# Fitting a nanobody to the acyl carrier protein of citrate lyase

The site on citrate lyase subunit gamma, an acyl carrier protein from Negativicutes, posed a mixed chemical problem. A helix rich in charged and polar side chains lay beside a short hydrophobic strand, so a binder had to cover nonpolar surface while compensating any polar groups it shielded from water. All structures and binding outcomes here were computational estimates, and none was measured.

Target sequence: MELISKGRAGTLESGDICVVVEKCSDKGILIDLDSSVASLFGREIKAVITKTIQDLGFTSGVKVTATDKGALNCTIAARITAAVYRAAESTEFSWK

Starting nanobody (VHH): EVQLVESGGGLVQAGGSLRLSCVASGINYDLYLAAWYRQPPGNERDWVATIIGDETFYADSVKGRFTVSRDNAKNTLYLQMNSLEPEDTATYYCWDINEEIWGQGTLVTVSS

Predicted starting complex, target first:
């Protein structure tokens, strides 16, 4: 499975996380996190994102942009998973 | 400012072992969310292993032979490499996922 576009999932509602997953030229996994609880839980949020991305078979060249409004770990994993599939299955659309 | 410095690479015969170190510098720094990558000569950088807290993950090609660990007191990430094969020849890099920085790399050469 290969990332061919941006994939989005989630909302900015309380208890959710809005994520965008896309291909990146850097050879690592890059995470740009904006979270209302980042000072207390930022490492854990990044850990869940990283683990979920790796479990889906992506270990390099991936950027995640995430805006977290206090999502549970299971919600974070679900949103990342949906965004990855959308990034892998989507064709680029200019009509947005 | 955080820097990562890998060391411990060298020439080893097939079947041998090496332990690589990645030392992080910086006040209040740790390697909670980090990974090892390797770049074989003339090839792209490939994932080797990830550590998240106390949990570890490995590429299939190294599973059972390599072990990643962390010493928080020394701000050091380790990669213990056993049963080395010529295809393990590469420059090994550590990657801090939280700080998004690479080390300079350490060369491992495995001869037959």
């Amino acid at each position: 499975m290969e990332l061919i576009s941006k994939g989005r999932a989630g909302t900015l509602e309380s208890g959710d996380i809005c994520v965008v997953v896309e291909k990146c030229s850097d050879k690592g996994i890059l995470i740009d996190l904006d979270s209302s609880v980042a000072s207390l839980f930022g490492r854990e949020i990044k850990a869940v994102i990283t683990k979920t991305i790796q479990d889906l078979g992506f270990t390099s060249g991936v950027k995640v942009t995430a805006t977290d409004k206090g999502a549970l770990n299971c919600t974070i994993a679900a949103r990342i998973t949906a965004a990855v599939y959308r990034a892998a299955e989507s064709t680029e659309f200019s009509w947005k | 400012e955080v820097q990562l410095v890998e060391s411990g690479g060298g020439l080893v015969q097939a079947g041998g072992s090496l332990r690589l170190s990645c030392v992080a510098s910086g006040i209040n720094y740790d390697l909670y969310l980090a990974a090892w990558y390797r770049q074989p000569p003339g090839n792209e950088r490939d994932w080797v292993a990830t550590i998240i807290g106390d949990e570890t993950f490995y590429a299939d090609s190294v599973k059972g032979r390599f072990t990643v660990s962390r010493d928080n007191a020394k701000n050091t990430l380790y990669l213990q490499m056993n049963s080395l094969e010529p295809e393990d020849t590469a420059t090994y890099y550590c990657w801090d996922i939280n700080e998004e920085i690479w080390g300079q790399g350490t060369l491992v050469t495995v001869s037959s």

Numbering runs sequentially along each chain, without an antibody scheme. Residues belong to the binder unless marked as the target's. Each variant was built from and compared with the best design so far, called the reference.

## CDR1 and CDR2 along the helix

T50I with F57L, both in CDR2, left the binder's predicted hold far looser. T50 had hydrogen-bonded to target Q54, and F57 had rested against target K51. Isoleucine lacks threonine's hydroxyl, but the variant could not be placed reliably, and neither replacement could be blamed alone.

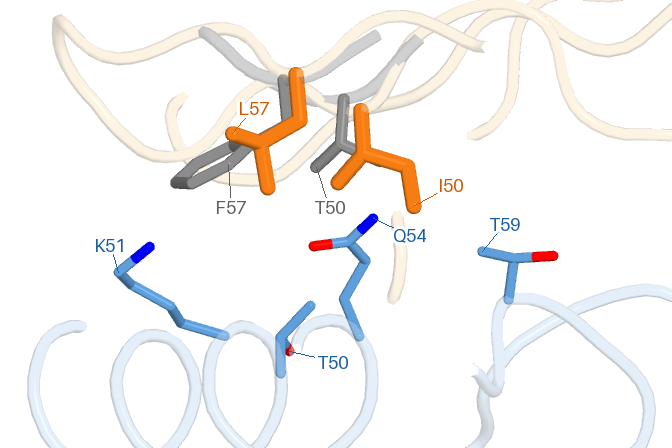
T50I and F57L near target T50, K51, Q54 and T59, with old side chains gray, new ones orange and target residues blue. Only one of the repeated predictions is pictured each time, with dashes for its possible hydrogen bonds; the text follows the consensus of the predictions, so the two can differ.

Under L33Y in CDR1, modelled binding was much worse. Leucine had fitted against target K46, A47 and T50, whereas tyrosine yielded no dependable complex. The phenol ring may have been too bulky for this spot on the helix.

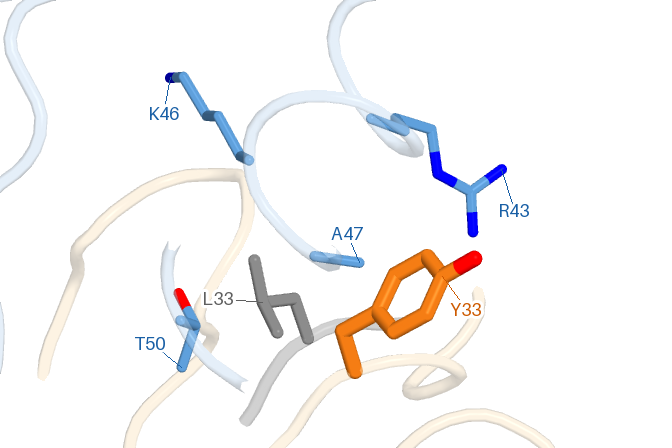
L33Y beside target R43, K46, A47 and T50.

## CDR3 and CDR2 across helix and strand

In the calculations, N98D in CDR3 appeared neutral for binding and was not kept. The backbone hydrogen bond to target K46 remained, while the side-chain hydrogen bond became a salt bridge. The cost of desolvating a carboxylate may have cancelled the added attraction.

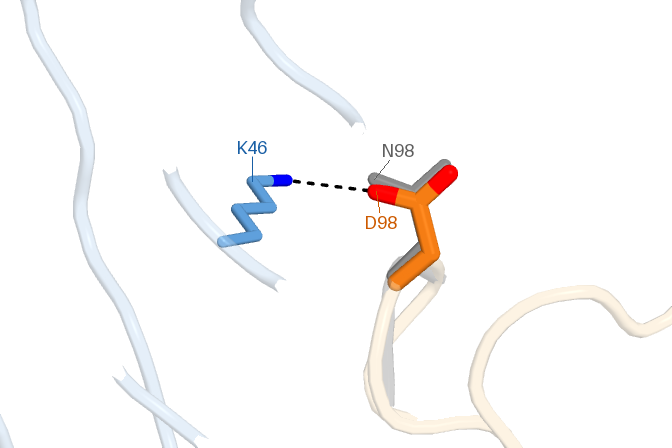
N98D next to target K46.

The F57Q and I97H variant was expected to bind far more weakly than the reference. It gave up the ring against target K51 and an isoleucine that had only grazed target I29, I31 and T50. No trustworthy pose emerged to show which change mattered.

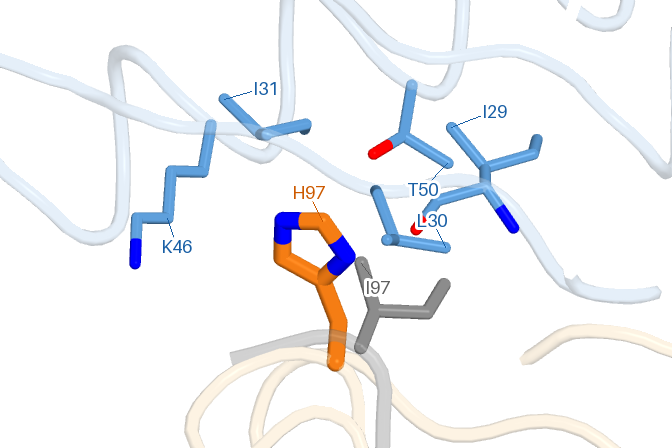
I97H, laid onto the earlier design's pose, near target I29, L30, I31, K46 and T50.

Carrying T50E, the binder was predicted to bind much worse, with no reliable placement. Threonine had both packed against and hydrogen-bonded to target Q54. Together with the earlier isoleucine variant, this suggested that the position suited a small polar side chain.

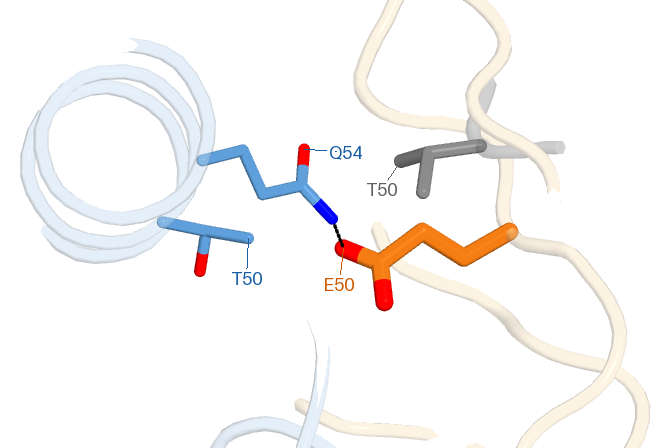
The binder's T50E facing target T50 and Q54.

I97Q tightened the computed hold and became the reference. In place of isoleucine's glancing contacts, glutamine hydrogen-bonded to the backbone of target I29 and packed against target I31. Even a hydrophobic strand has a polar backbone, and pairing with it apparently outweighed losses elsewhere, including the N98 side-chain bond to target K46.

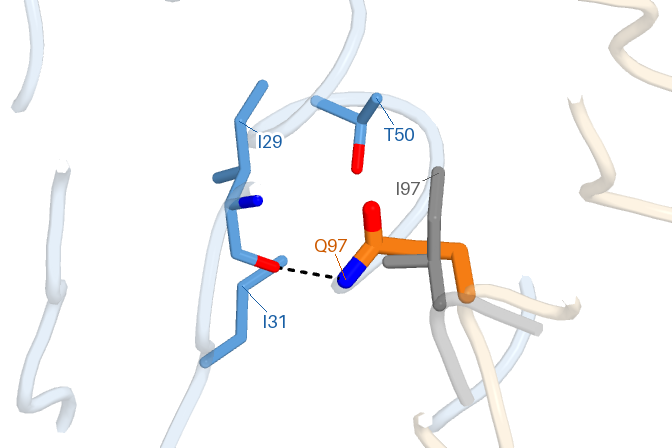
I97Q among target I29, I31 and T50.

Under N98L, predicted binding was better, and the replacement was carried forward. Asparagine had by now retained only its backbone hydrogen bond to target K46. Leucine kept that bond and added packing against target R43 and K46, probably exploiting the hydrocarbon stems beneath their charged tips.

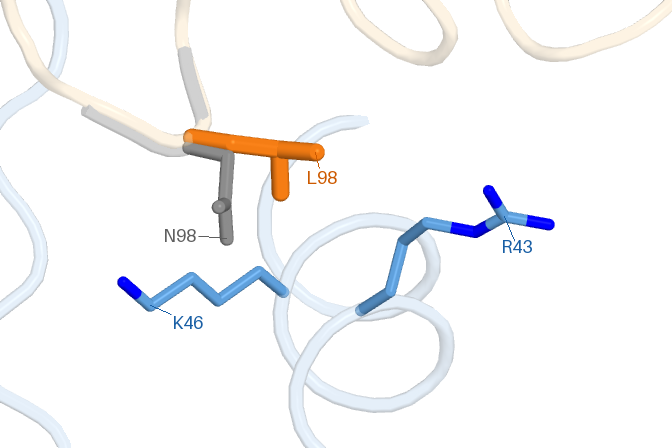
N98L alongside target R43 and K46.

In the modelling, L98G appeared to compromise binding severely. Glycine scarcely reached target K46, leucine's packing and backbone bond disappeared, and L33 also lost that lysine. A new salt bridge from E55 to target K51 evidently did not compensate.

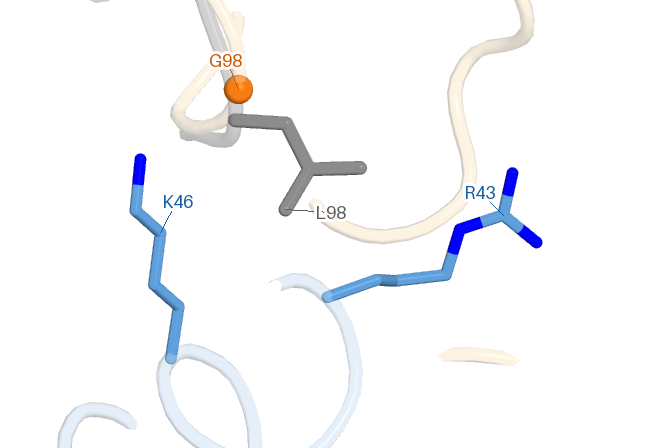
L98G with target R43 and K46.

The W95I variant was expected to show far weaker binding than the reference. This CDR3 tryptophan had lain against target L30, and isoleucine gave no credible pose. A short branched chain presumably could not stand in for the broad indole surface.

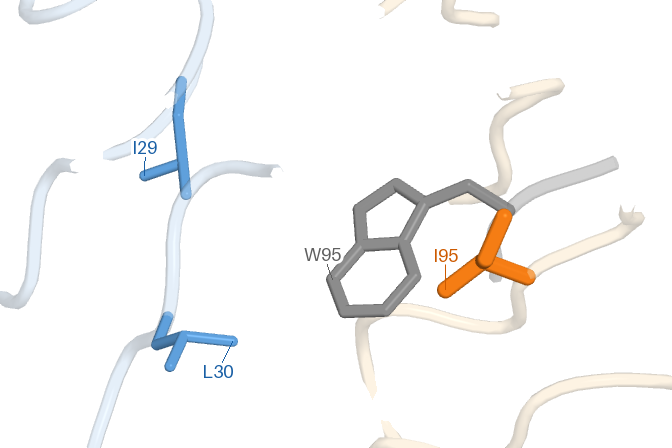
W95I near target I29 and L30.

## Around the helix's lysines

Carrying G53D and F57R in CDR2, the binder was predicted to bind better and became the reference. Position 53 had no lasting target contact before or after. Arginine preserved phenylalanine's packing on target K51, hydrogen-bonded to that residue's backbone and to target Q54, and formed a salt bridge with target D55.

Elsewhere, E55 paired with target K51, I52 took over from L33 against target A47, and Q97 moved its hydrogen bond from target I29 to target T50. Arginine's long stem and charged tip offered the likeliest explanation, although the two replacements were not separated.

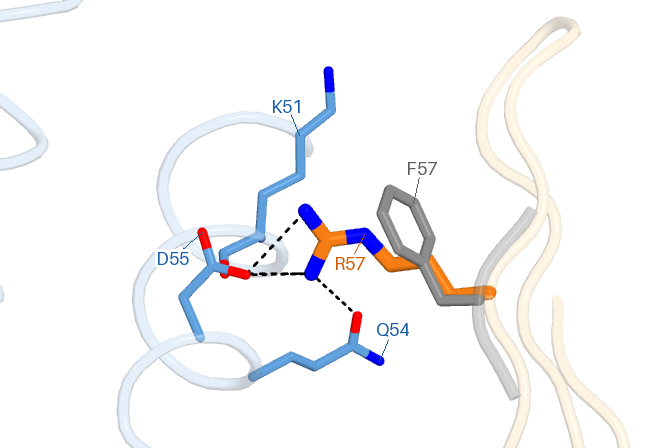
F57R beside target K51, Q54 and D55.

L33F left the modelled hold looser. Phenylalanine touched target K46, A47 and T50, where leucine now touched only the lysine. However, Q97 traded its contacts with target T50 for the target I29 backbone bond, and W95 lost target G28. As with tyrosine, the extra bulk may have disturbed the fit.

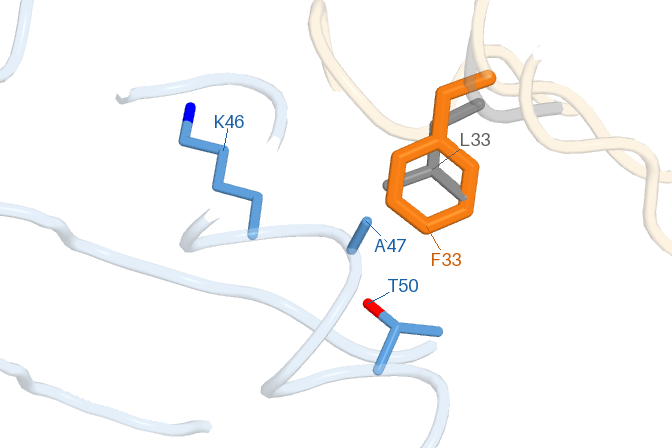
L33F against target K46, A47 and T50.

Under R57G with L98N, computed binding was far worse. Glycine made none of arginine's contacts with target K51, Q54 and D55, while asparagine offered a backbone bond to target K46 in place of leucine's packing. Contacts thinned at both ends of the helical patch, so the blame could not be divided.

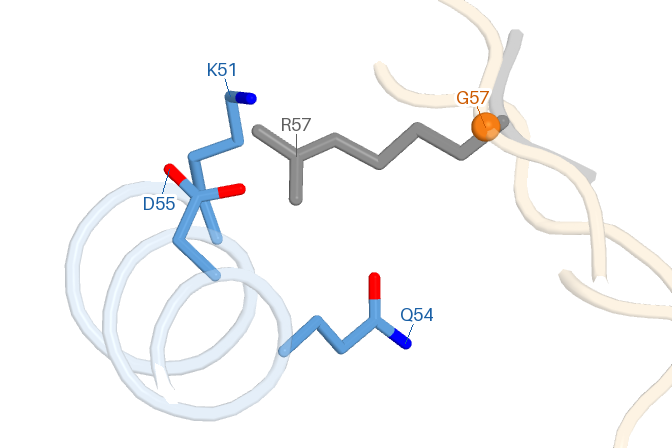
R57G near target K51, Q54 and D55.

By prediction, I52L in CDR2 weakened binding. Isoleucine had spanned target A47 and K51, but leucine retained only the lysine, and contacts at L33, W95 and Q97 shifted. Since these side chains are isomers, shape was the probable cause.

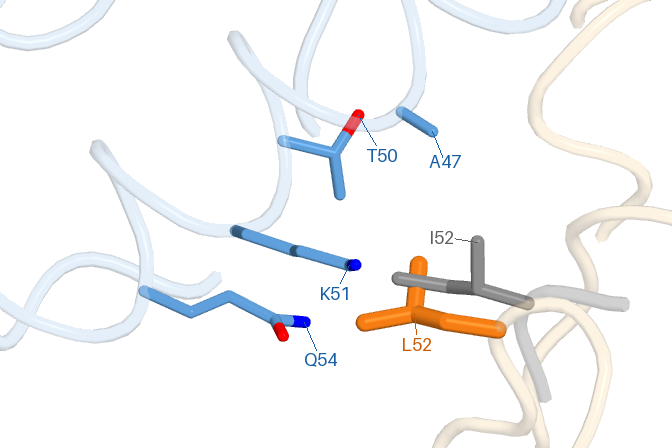
I52L with target A47, T50, K51 and Q54.

The R57D variant was expected to bind more weakly than the reference. Aspartate lost arginine's interactions and put a negative charge close to target D55, where repulsion was likely. The salt bridge between E55 and target K51 also vanished.

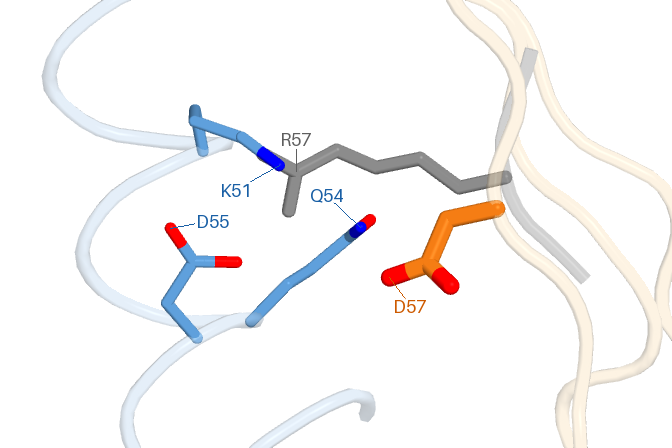
R57D facing target K51, Q54 and D55.

## The strand and the flanking helix contacts

Carrying W95I, now on the updated reference, the binder was again predicted to bind far worse. Tryptophan had covered target G28 and L30, whereas isoleucine made no persistent contact. Framework W102 also lost target D26 and G28, suggesting that W95 helped to seat its neighbours.

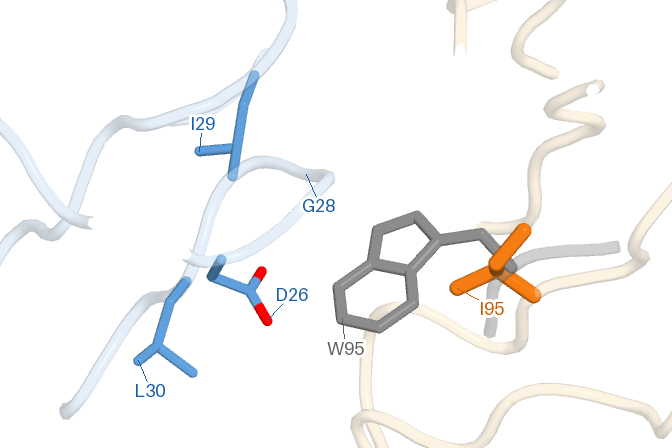
W95I beside target D26, G28, I29 and L30.

N28I with Q97I left the computed hold much looser. Position 28 in CDR1 made no steady contact in either form. Restoring isoleucine at 97 reduced glutamine's packing and its hydrogen bond with target T50 to faint contacts, and R57 lost its bond to target Q54. This agreed with the earlier I97Q result, though N28I may have contributed.

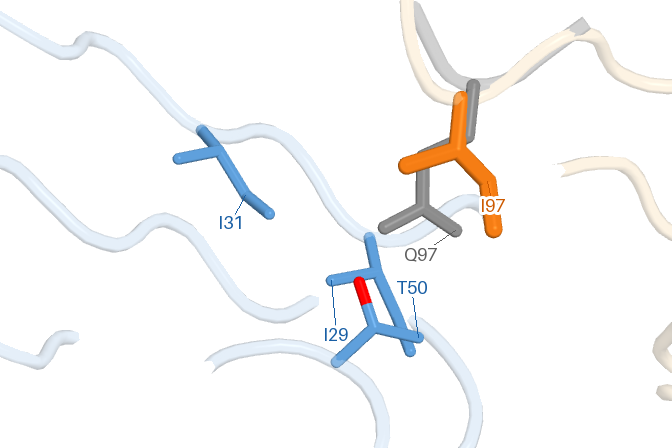
Q97I among target I29, I31 and T50.

Under Y32N in CDR1, predicted binding was essentially unaffected, and the reference stayed. Tyrosine had leaned on target R43, which asparagine only brushed, and D30 lost its salt bridge to that arginine. Either those contacts mattered little, or regained backbone hydrogen bonds involving Q97 and L98 offset them.

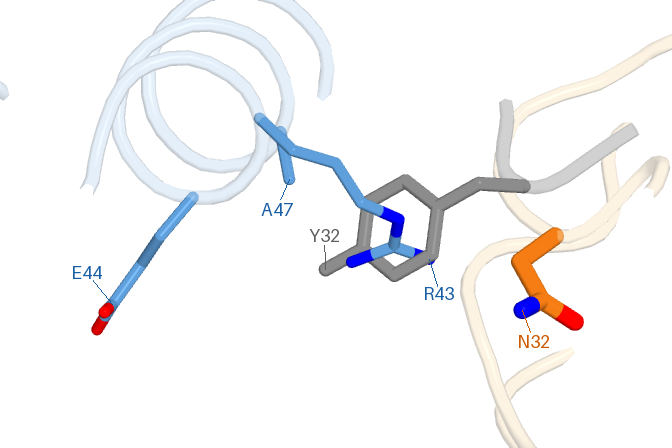
Y32N near target R43, E44 and A47.

In the calculations, Q97F appeared to impair binding. Phenylalanine packed against target I29 and T50 as glutamine had, but could not reproduce the hydrogen bond to the threonine. That pointed to the amide as a useful feature of this position.

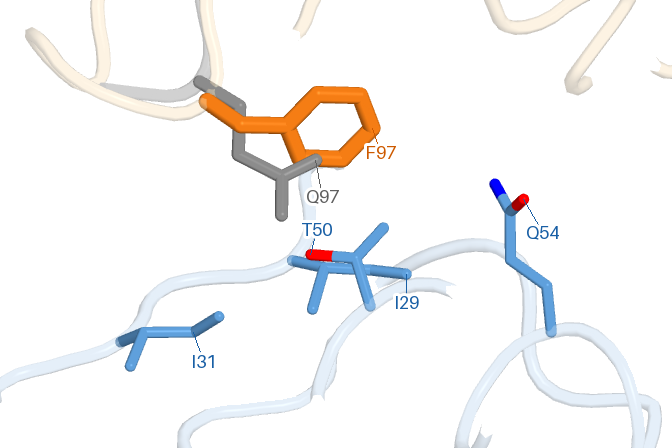
Q97F with target I29, I31, T50 and Q54.

The D30L and R57F variant was expected to show far weaker binding. Leucine removed the CDR1 salt bridge to target R43. Phenylalanine kept only the packing on target K51, and E55 lost its pairing with that lysine. Because Y32N had tolerated losing the D30 bridge, R57F seemed the likelier cause, but it was not isolated.

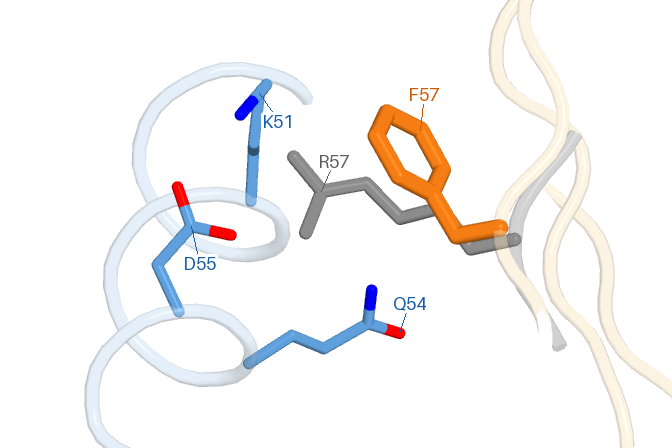
R57F beside target K51, Q54 and D55.

## What the target wanted from a binder

The best design carried G53D, F57R, I97Q and N98L, and was predicted to bind far better than the starting nanobody, with a confidently modelled interface.

Final sequence: EVQLVESGGGLVQAGGSLRLSCVASGINYDLYLAAWYRQPPGNERDWVATIIDDETRYADSVKGRFTVSRDNAKNTLYLQMNSLEPEDTATYYCWDQLEEIWGQGTLVTVSS

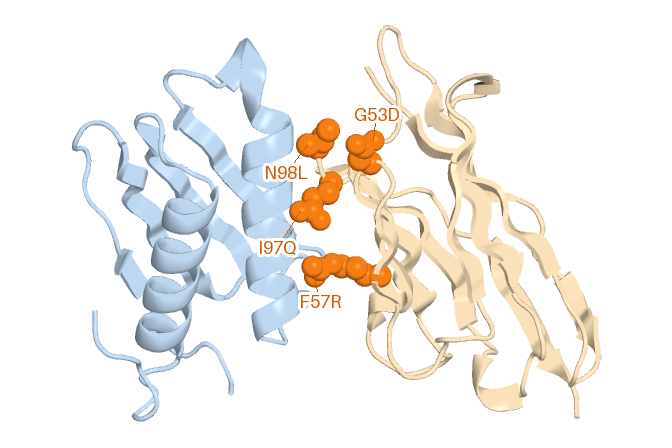
The final complex, with the target pale blue, the binder pale orange and side chains that differ from the start as orange spheres.

The predictions favored side chains that matched both the polar and nonpolar parts of this surface. In CDR3, that meant a broad tryptophan at 95 over target G28 and L30, glutamine at 97 to bond with target T50 or the target I29 backbone, and leucine at 98 against target R43 and K46. In CDR2, they favored a small hydroxyl-bearing residue at 50, isoleucine at 52 and arginine at 57, with E55 pairing with target K51. Framework Y37, E44, R45, W47 and W102 met the target's loops but were never varied, and the value of D53 remained unclear.

The models disfavored aromatic rings in place of L33, acidic residues at 50 or 57, nonpolar residues at 97, and cutting back the side chains at 95 or 98. Neither an added salt bridge nor broader packing guaranteed better predicted binding, so each new contact had to be weighed against those it displaced.